User: My target is an HMA domain-containing protein from the grass family, possibly just one domain of it, and I have a 93-residue minibinder for it.

Target: MSDKFYRMTVRMSIDCNGCYKRIRRVLLQMQEDLDSHLIDRKQQRVSVCGAFVPQDVAIKLRNKANRRVEILEIKEIDAGDGHRP

Starting binder: LELILKELEKYLSKEQANEIIKYLKKLIPKYRRYRRRRGRVRRRAEEIEEEIEEAIEDFLEFVEDELEDIPDEDQRFEIMRIVFEIIREVRRQ

Computed backbone of the complex, before any changes:
């Protein structure tokens, strides 16, 4: 797996409550890949954090949620940006 | 757990933190019931697992609604990182 920790933000259509709940459930099913996530319904954006390969996560999310995923930003999170033991 | 909750209070009001504690108090007994049942009654364990999933979904929706008033994107991300650490710690207990 990746030794690097990423935060990836994607655009996804979240135009109804059913869509929001489906995306939430998909992200929770991906907990082996993701340490955290954030759904921004108003901006129609989903952010995910974890030690993953960004392209693999984007593809998995598209397939599981059955909707287009547009990658907006991929940011490598250095240990200096958060707590380091 | 208490140390992680204290970290969350750096970003949220006392009232918001108290609401989060209420959600966590509902989750902890469900995990304890699940852990006890999964080795003996598989069907009951699956029902409790579904209850846990629904509770986590409701909790995360609540947290995200509270984040709407926080304009700083990095701060919102840090809060969610802490929230997920709390969920993992609750599962452990």
């Amino acid at each position: 797996m990746s030794d690097k920790f990423y935060r990836m933000t994607v655009r996804m259509s979240i135009d109804c409550n059913g869509c929001y709940k489906r995306i939430r459930r998909v992200l929770l099913q991906m907990q082996e890949d993701l340490d955290s996530h954030l759904i921004d319904r108003k901006q129609q954006r989903v952010s995910v954090c974890g030690a993953f390969v960004p392209q693999d996560v984007a593809i998995k999310l598209r397939n599981k949620a059955n909707r287009r995923v547009e990658i907006l930003e991929i940011k490598e999170i250095d240990a200096g940006d958060g707590h380091r033991p | 757990l208490e140390l992680i909750l204290k970290e969350l209070e750096k970003y949220l009001s006392k009232e918001q933190a108290n609401e989060i504690i209420k959600y966590l108090k509902k989750l902890i007994p469900k995990y304890r019931r699940y852990r006890r049942r999964r080795g003996r009654v598989r069907r009951r364990a699956e029902e409790i697992e579904e209850e846990i999933e629904e509770a986590i979904e409701d909790f995360l929706e609540f947290v995200e609604d509270e984040l709407e008033d926080i304009p700083d994107e990095d701060q919102r991300f840090e809060i969610m990182r802490i929230v997920f650490e709390i969920i993992r710690e609750v599962r452990r207990q």

What is the site like?

Reply: It spans a target helix rich in arginine and lysine and the neighbouring strands, which mix charged and hydrophobic side chains. The binder meets it with helices 3 and 4. All structures and binding effects here are inferred by computation, not observed.

User: Each round mutates the working design, the best binder so far. On helix 3, Glu57 and Glu61 pair with target Arg25 and Lys21, while Glu64 bonds to target Tyr20, Arg24 and the Ile39 backbone. Do E57A, E61K and E64F help or hurt?

Reply: They are predicted to hurt badly. Phe64 lies against the target strand, but all three salt bridges go. Stripping acids from a face that meets basic residues is the likely cost.

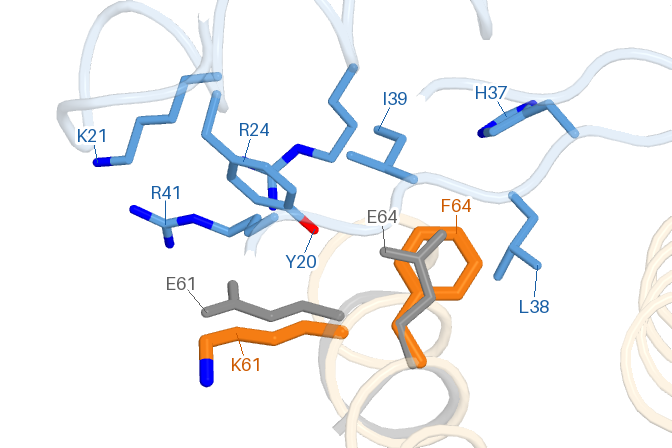
E64F and E61K near target Tyr20, Lys21 and Arg24, with old side chains gray, new ones orange and target residues blue. In every panel, a dashed line is a polar contact in that particular model; the text counts only contacts that most of the models share.

User: E64G replaces that same bonded glutamate, and E68Y replaces the partner of target Lys42. Which way does binding move?

Reply: Downward, in the prediction. Gly64 holds no steady contact and Tyr68 only grazes target Lys42, so lost charge pairing is again a plausible cause.

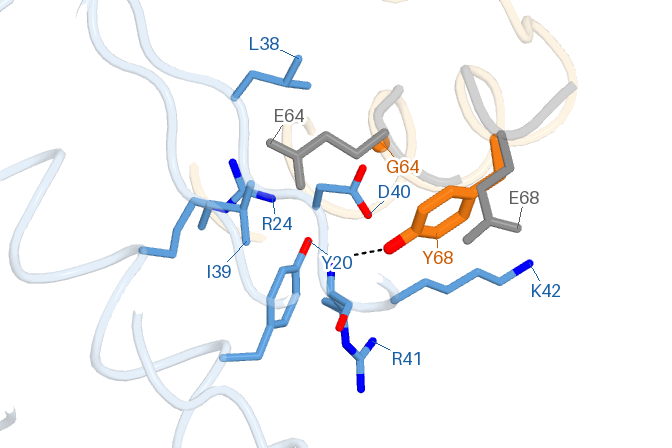
E64G and E68Y beside target Tyr20, Arg24 and Lys42.

User: Glu57 rests against target Arg24 and pairs with Arg25, while Leu67 skims target Leu38. Is binding better or worse with E57D and L67V?

Reply: Most likely neither, as modelled, so the starting design stays. Asp57 pairs with target Arg24, binder Glu53 takes over target Arg25, and Val67 remains marginal. The acids seem able to trade partners.

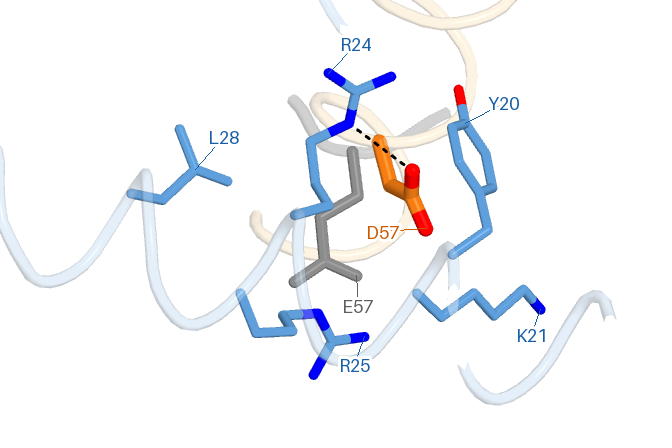
E57D beside target Arg24 and Arg25.

User: Binder Glu7, on helix 1, has no steady contact. Phe77, on helix 4, covers target Arg7, Leu38 and Ser47. With E7R and F77V, is binding tightened or loosened?

Reply: Tightened, by the look of the prediction, and both mutations enter the working design. The binder's new Arg7 makes no steady contact, and Val77 touches only target Arg7. Binder Glu73, however, gains salt bridges to target Arg7 and Arg45, despite nearing target Asp40. Removing the ring may let it approach, though neither mutation is tested alone.

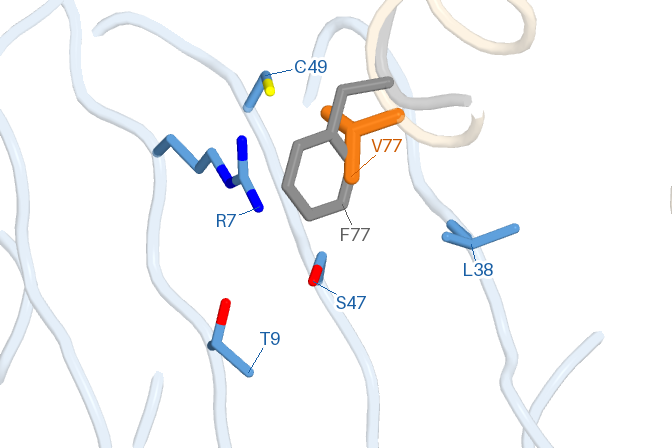
F77V facing target Arg7, Leu38 and Ser47.

User: Asp74 pairs with target Arg7, and Arg81 touches target Cys49 and bonds to the backbone of Asp78 and Ala79. What do D74A and R81L, plus E64A at the partner of target Arg24, do to the strength of the complex?

Reply: They are predicted to weaken it. Leu81 settles against target Phe5, Ser36 and Cys49, but the alanines hardly reach the target. The new packing apparently cannot repay the lost polar bonds.

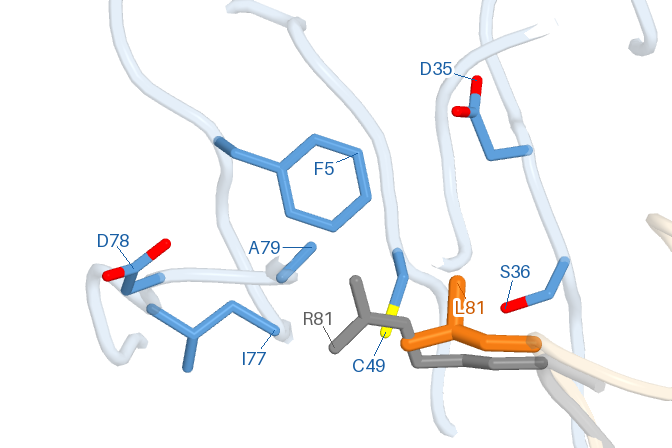
R81L among target Phe5, Ser36, Cys49 and Asp78.

User: Arg88 bonds to the backbone of target Asp35. Does R88A, with D74L at the partner of target Arg7, give the target a stronger partner than the working design?

Reply: No, an equivalent one by prediction, and neither is kept. Leu74 leans on target Arg7 and Ala88 loses contact, suggesting that both original bonds are dispensable.

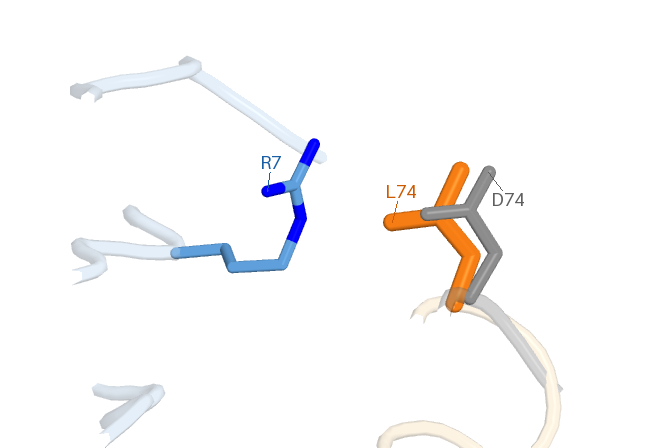
D74L beside target Arg7.

User: Glu57 and Glu73 pair with target arginines, and Phe84 nestles among target Leu28, Asp35, Ser36 and His37. Do E57S, E73L and F84M help or hurt?

Reply: They hurt, as computed. Ser57 and Leu73 form no salt bridges, and Met84 touches only target Ser36. A flexible chain probably fills that spot less well than a ring, though the lost charges may matter too.

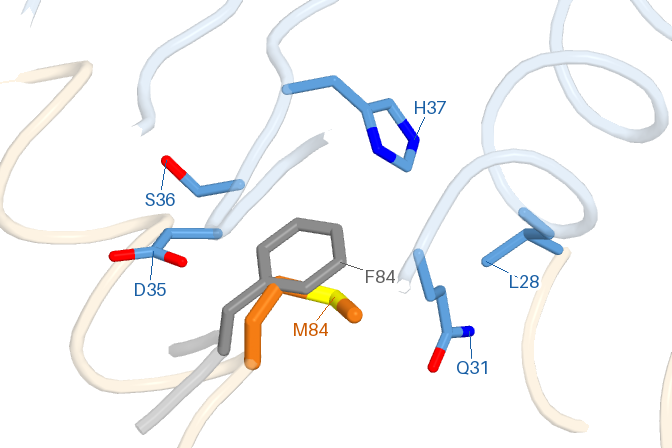
F84M near target Leu28, Ser36 and His37.

User: Glu61 touches target Tyr20, Val77 touches target Arg7, and Arg81 holds the target's loop backbone. Which direction does binding take with E61F, V77L and R81K?

Reply: Downward: predicted binding deteriorates. Phe61 stays on target Tyr20 and Leu77 adds target Ser47 and Cys49, but Lys81 merely brushes target Ser36. Lysine keeps the charge yet may lack the reach and branched hydrogen-bonding group that this loop suits.

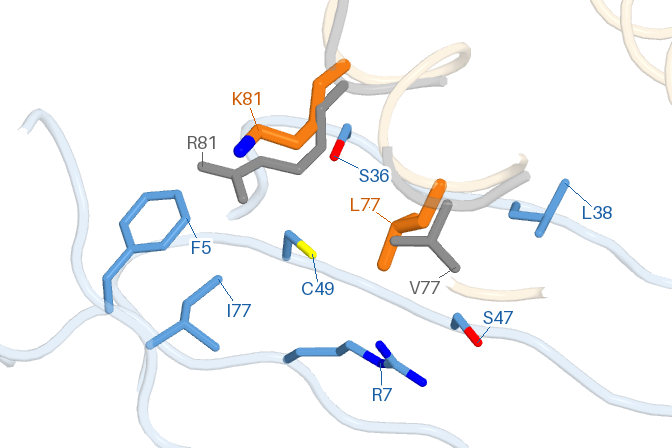
R81K and V77L near target Arg7, Ser36 and Cys49.

User: Met80 lies on target Leu38, Arg81 holds that loop, and Glu85 has no steady contact. Is binding better or worse with M80R, R81E and E85D?

Reply: Far worse, the prediction suggests. No reliable bound arrangement emerges, so the new contacts are unknown. Placing a charge against leucine and replacing a hydrogen-bond donor with an acid could both contribute.

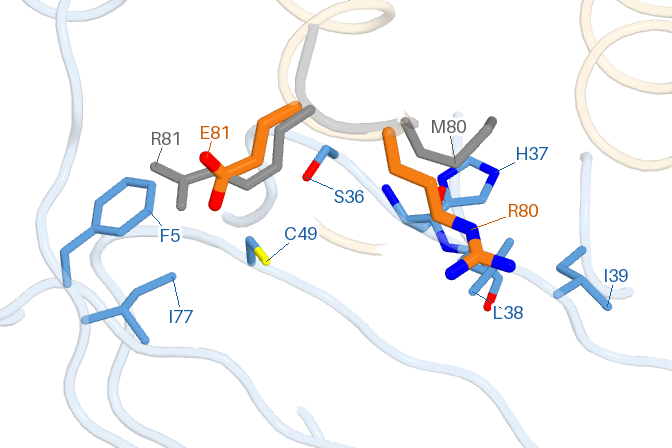
R81E and M80R laid onto the earlier design's pose, near target Leu38 and Cys49.

User: Leu60 touches target Arg24 and Leu28, Glu64 has its polar network, and Val77 meets target Arg7. Do L60V, E64A and V77Y tighten or loosen binding?

Reply: They loosen it greatly in the model. Val60 keeps its neighbours and Tyr77 bonds to target Ser36 and Ser47, but Ala64 loses the network and the binder shifts. New contacts need not mean a better fit when established ones are displaced.

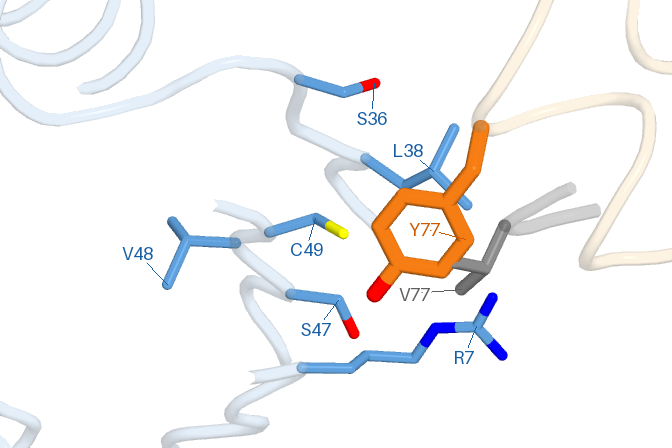
V77Y beside target Arg7, Ser36 and Ser47.

User: Glu73 pairs with target Arg7 and Arg45, and Asp74 with target Arg7. What do E73L and D74E do to the complex's strength?

Reply: Nothing notable is predicted, so neither is kept. Leu73 makes only glancing contacts, while Glu74 pairs with target Arg7 and Lys75. That pairing, and less repulsion from target Asp40, may offset the loss.

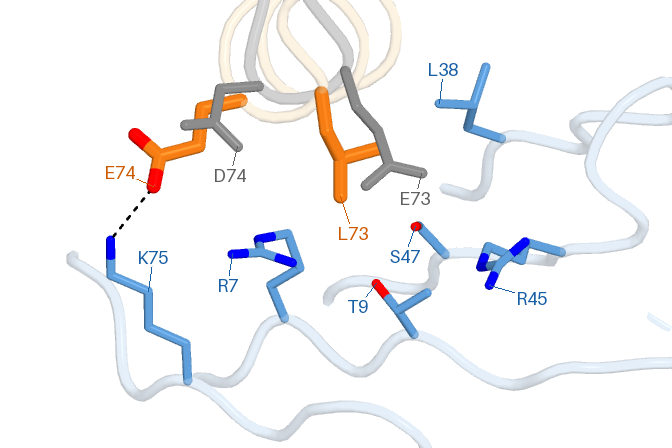
E73L and D74E near target Arg7, Arg45 and Lys75.

User: Glu64 pairs with target Arg24, Arg76 with target Asp40, and Arg88 bonds to target Asp35. Do E64M, R76E and R88L make a stronger partner?

Reply: No, a much weaker one is predicted, with no dependable placement on the target. Methionine cannot reproduce the bonds of Glu64, and Glu76 might repel target Asp40, but there are no contacts to confirm either idea.

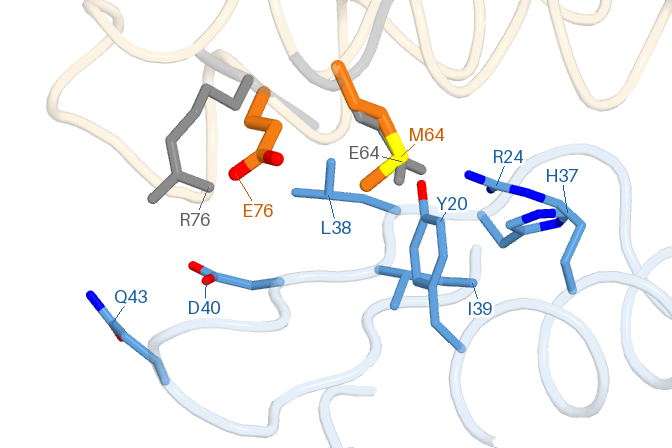
E64M and R76E laid onto the earlier design's pose, near target Tyr20, Arg24 and Asp40.

User: Leu60 and Glu64 both meet target Arg24, one by packing and one by charge. Do L60A and E64Q help or hurt?

Reply: They hurt predicted binding severely. Ala60 scarcely reaches target Arg24, and Gln64 only rests against target Ile39. Glutamine has nearly glutamate's shape, so charge probably matters at 64, although the shrunken side chain at 60 may share the blame.

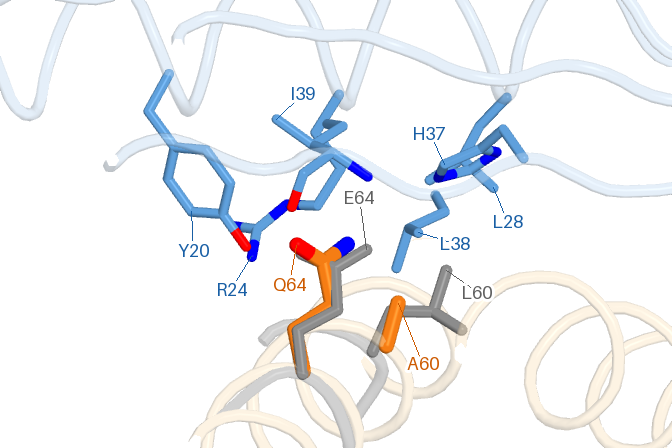
E64Q and L60A near target Tyr20, Arg24 and Ile39.

User: Glu61 lies against target Tyr20, and Asp74 pairs with target Arg7. Which way does binding move with E61D and D74Y?

Reply: In neither direction, as computed, and the working design stands. Asp61 hydrogen-bonds to target Tyr20, and Tyr74 lies along target Arg7. Position 74 again seems to accept packing in place of a salt bridge.

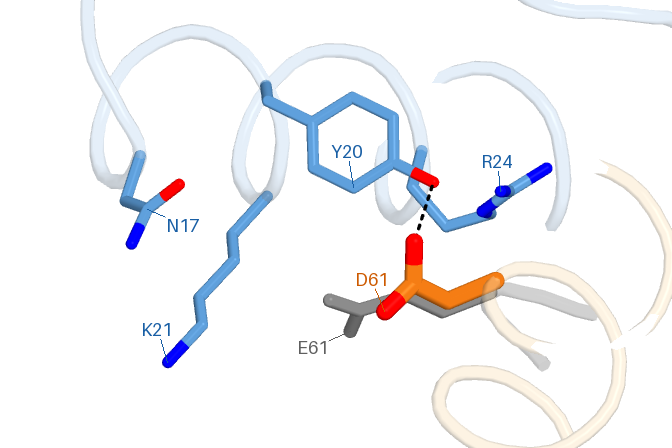
E61D beside target Tyr20 and Lys21.

User: Arg76 pairs with target Asp40, while Val77 and Met80 touch target Arg7 and Leu38 respectively. Is binding better or worse with R76K, V77Y and M80Y?

Reply: Much worse, going by the prediction. All three new side chains touch target Leu38, and Tyr77 bonds to target Ser47, but the salt bridges from binder positions 73 and 76 vanish. Two large rings may crowd this face.

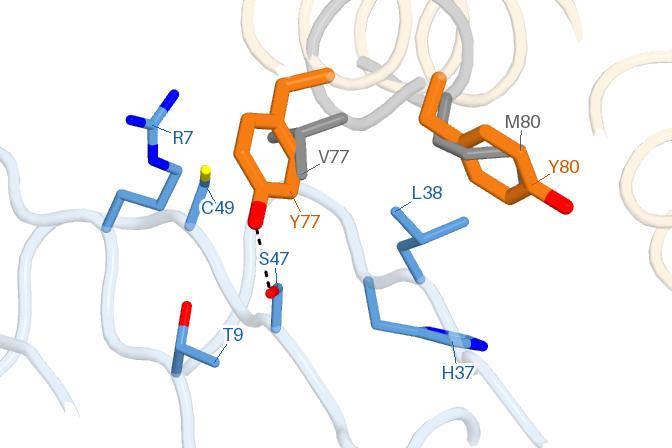
V77Y and M80Y facing target Arg7, Leu38 and Ser47.

User: Leu60 and Phe84 both touch target Leu28, and Glu73 pairs with target Arg7 and Arg45. With L60Q, E73H and F84A, is binding tightened or loosened?

Reply: Loosened sharply, as modelled. Gln60 bonds to target His37 and His73 to target Ser47, while Ala84 retains only target Ser36. Those hydrogen bonds seem a poor exchange for hydrophobic cover and salt bridges.

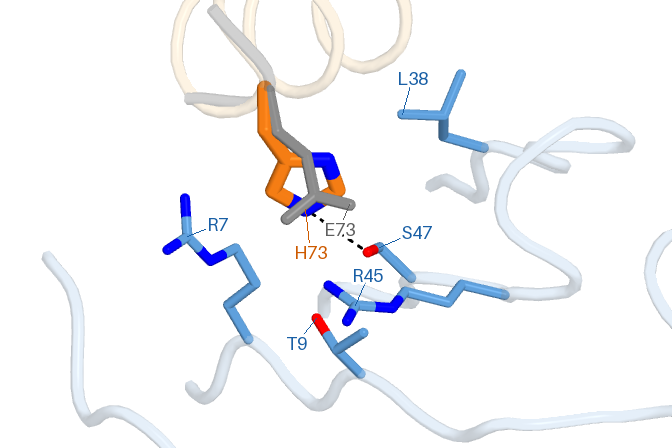
E73H near target Arg7, Arg45 and Ser47.

User: Binder Ile4, Glu53 and Phe62 have no steady target contact. What do I4Y, E53M and F62V do to the strength of the complex?

Reply: They are predicted to strengthen it, and all three join the working design. Met53, on helix 3, lies against target Arg25 and Leu28, while Tyr4 and Val62 stay out of contact. Binder Glu50 now pairs with target Arg25, and binder Arg7 with target Asp81. Methionine plausibly extends the hydrophobic contact, but its share is not isolated.

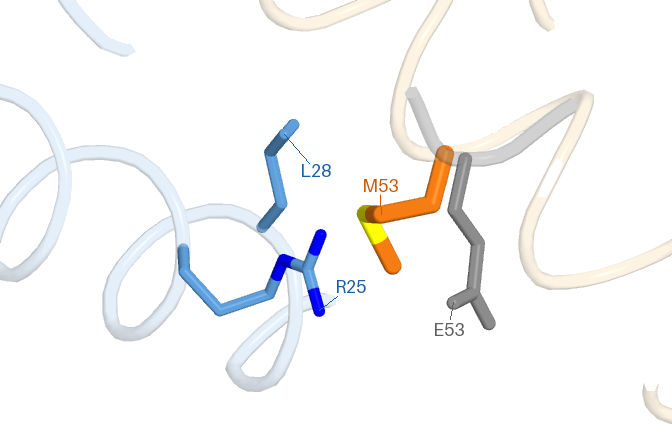
E53M beside target Arg25 and Leu28.

User: Ile56 touches target Leu28, and Phe84 spans that leucine and target Asp35 to His37. Do I56Q and F84H give the target a stronger partner?

Reply: No, the prediction is a weaker one. His84 bonds to target His37 but leaves Leu28, which binder Gln56 only skims. Polar replacements appear ill suited to this hydrophobic patch.

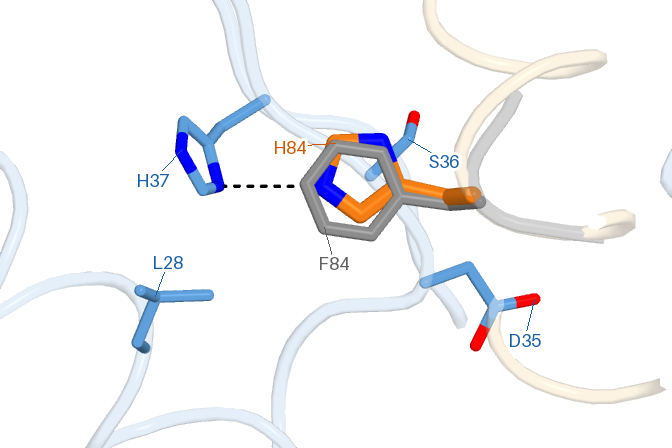
F84H near target Leu28, Ser36 and His37.

User: Which design comes out best overall?

Reply: The one carrying I4Y, E7R, E53M, F62V and F77V. It is predicted to bind far better than the start, with a confidently modelled interface.

Its sequence: LELYLKRLEKYLSKEQANEIIKYLKKLIPKYRRYRRRRGRVRRRAEEIEEEIMEAIEDFLEVVEDELEDIPDEDQRVEIMRIVFEIIREVRRQ

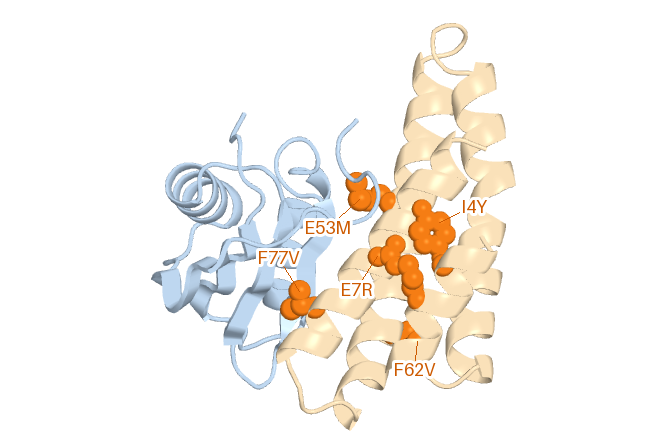
The whole final complex, with the target pale blue, the binder pale orange and side chains that differ from the start as orange spheres.

User: So what does this target want from a binder?

Reply: On helix 3, the predictions favor acids facing the basic target helix, especially Glu64, which links target Tyr20, Arg24 and the Ile39 backbone. Every variant replacing it fares worse, though always alongside other mutations. They also favor hydrophobic side chains around target Leu28 and the nearby arginine stems: binder Met53, Ile56, Leu60 and the ring of Phe84.

On helix 4, they favor a compact Val77, Met80 against target Leu38, Arg76 opposite target Asp40, and Arg81 reaching the target's loop backbone. Binder positions 73, 74 and 88 look more forgiving, and 57 and 61 accept a shorter acid.

The predictions argue against neutralizing binder position 64, making the hydrophobic positions around target Leu28 smaller or polar, putting large rings at 77 and 80, or reversing the charges at 76 and 81.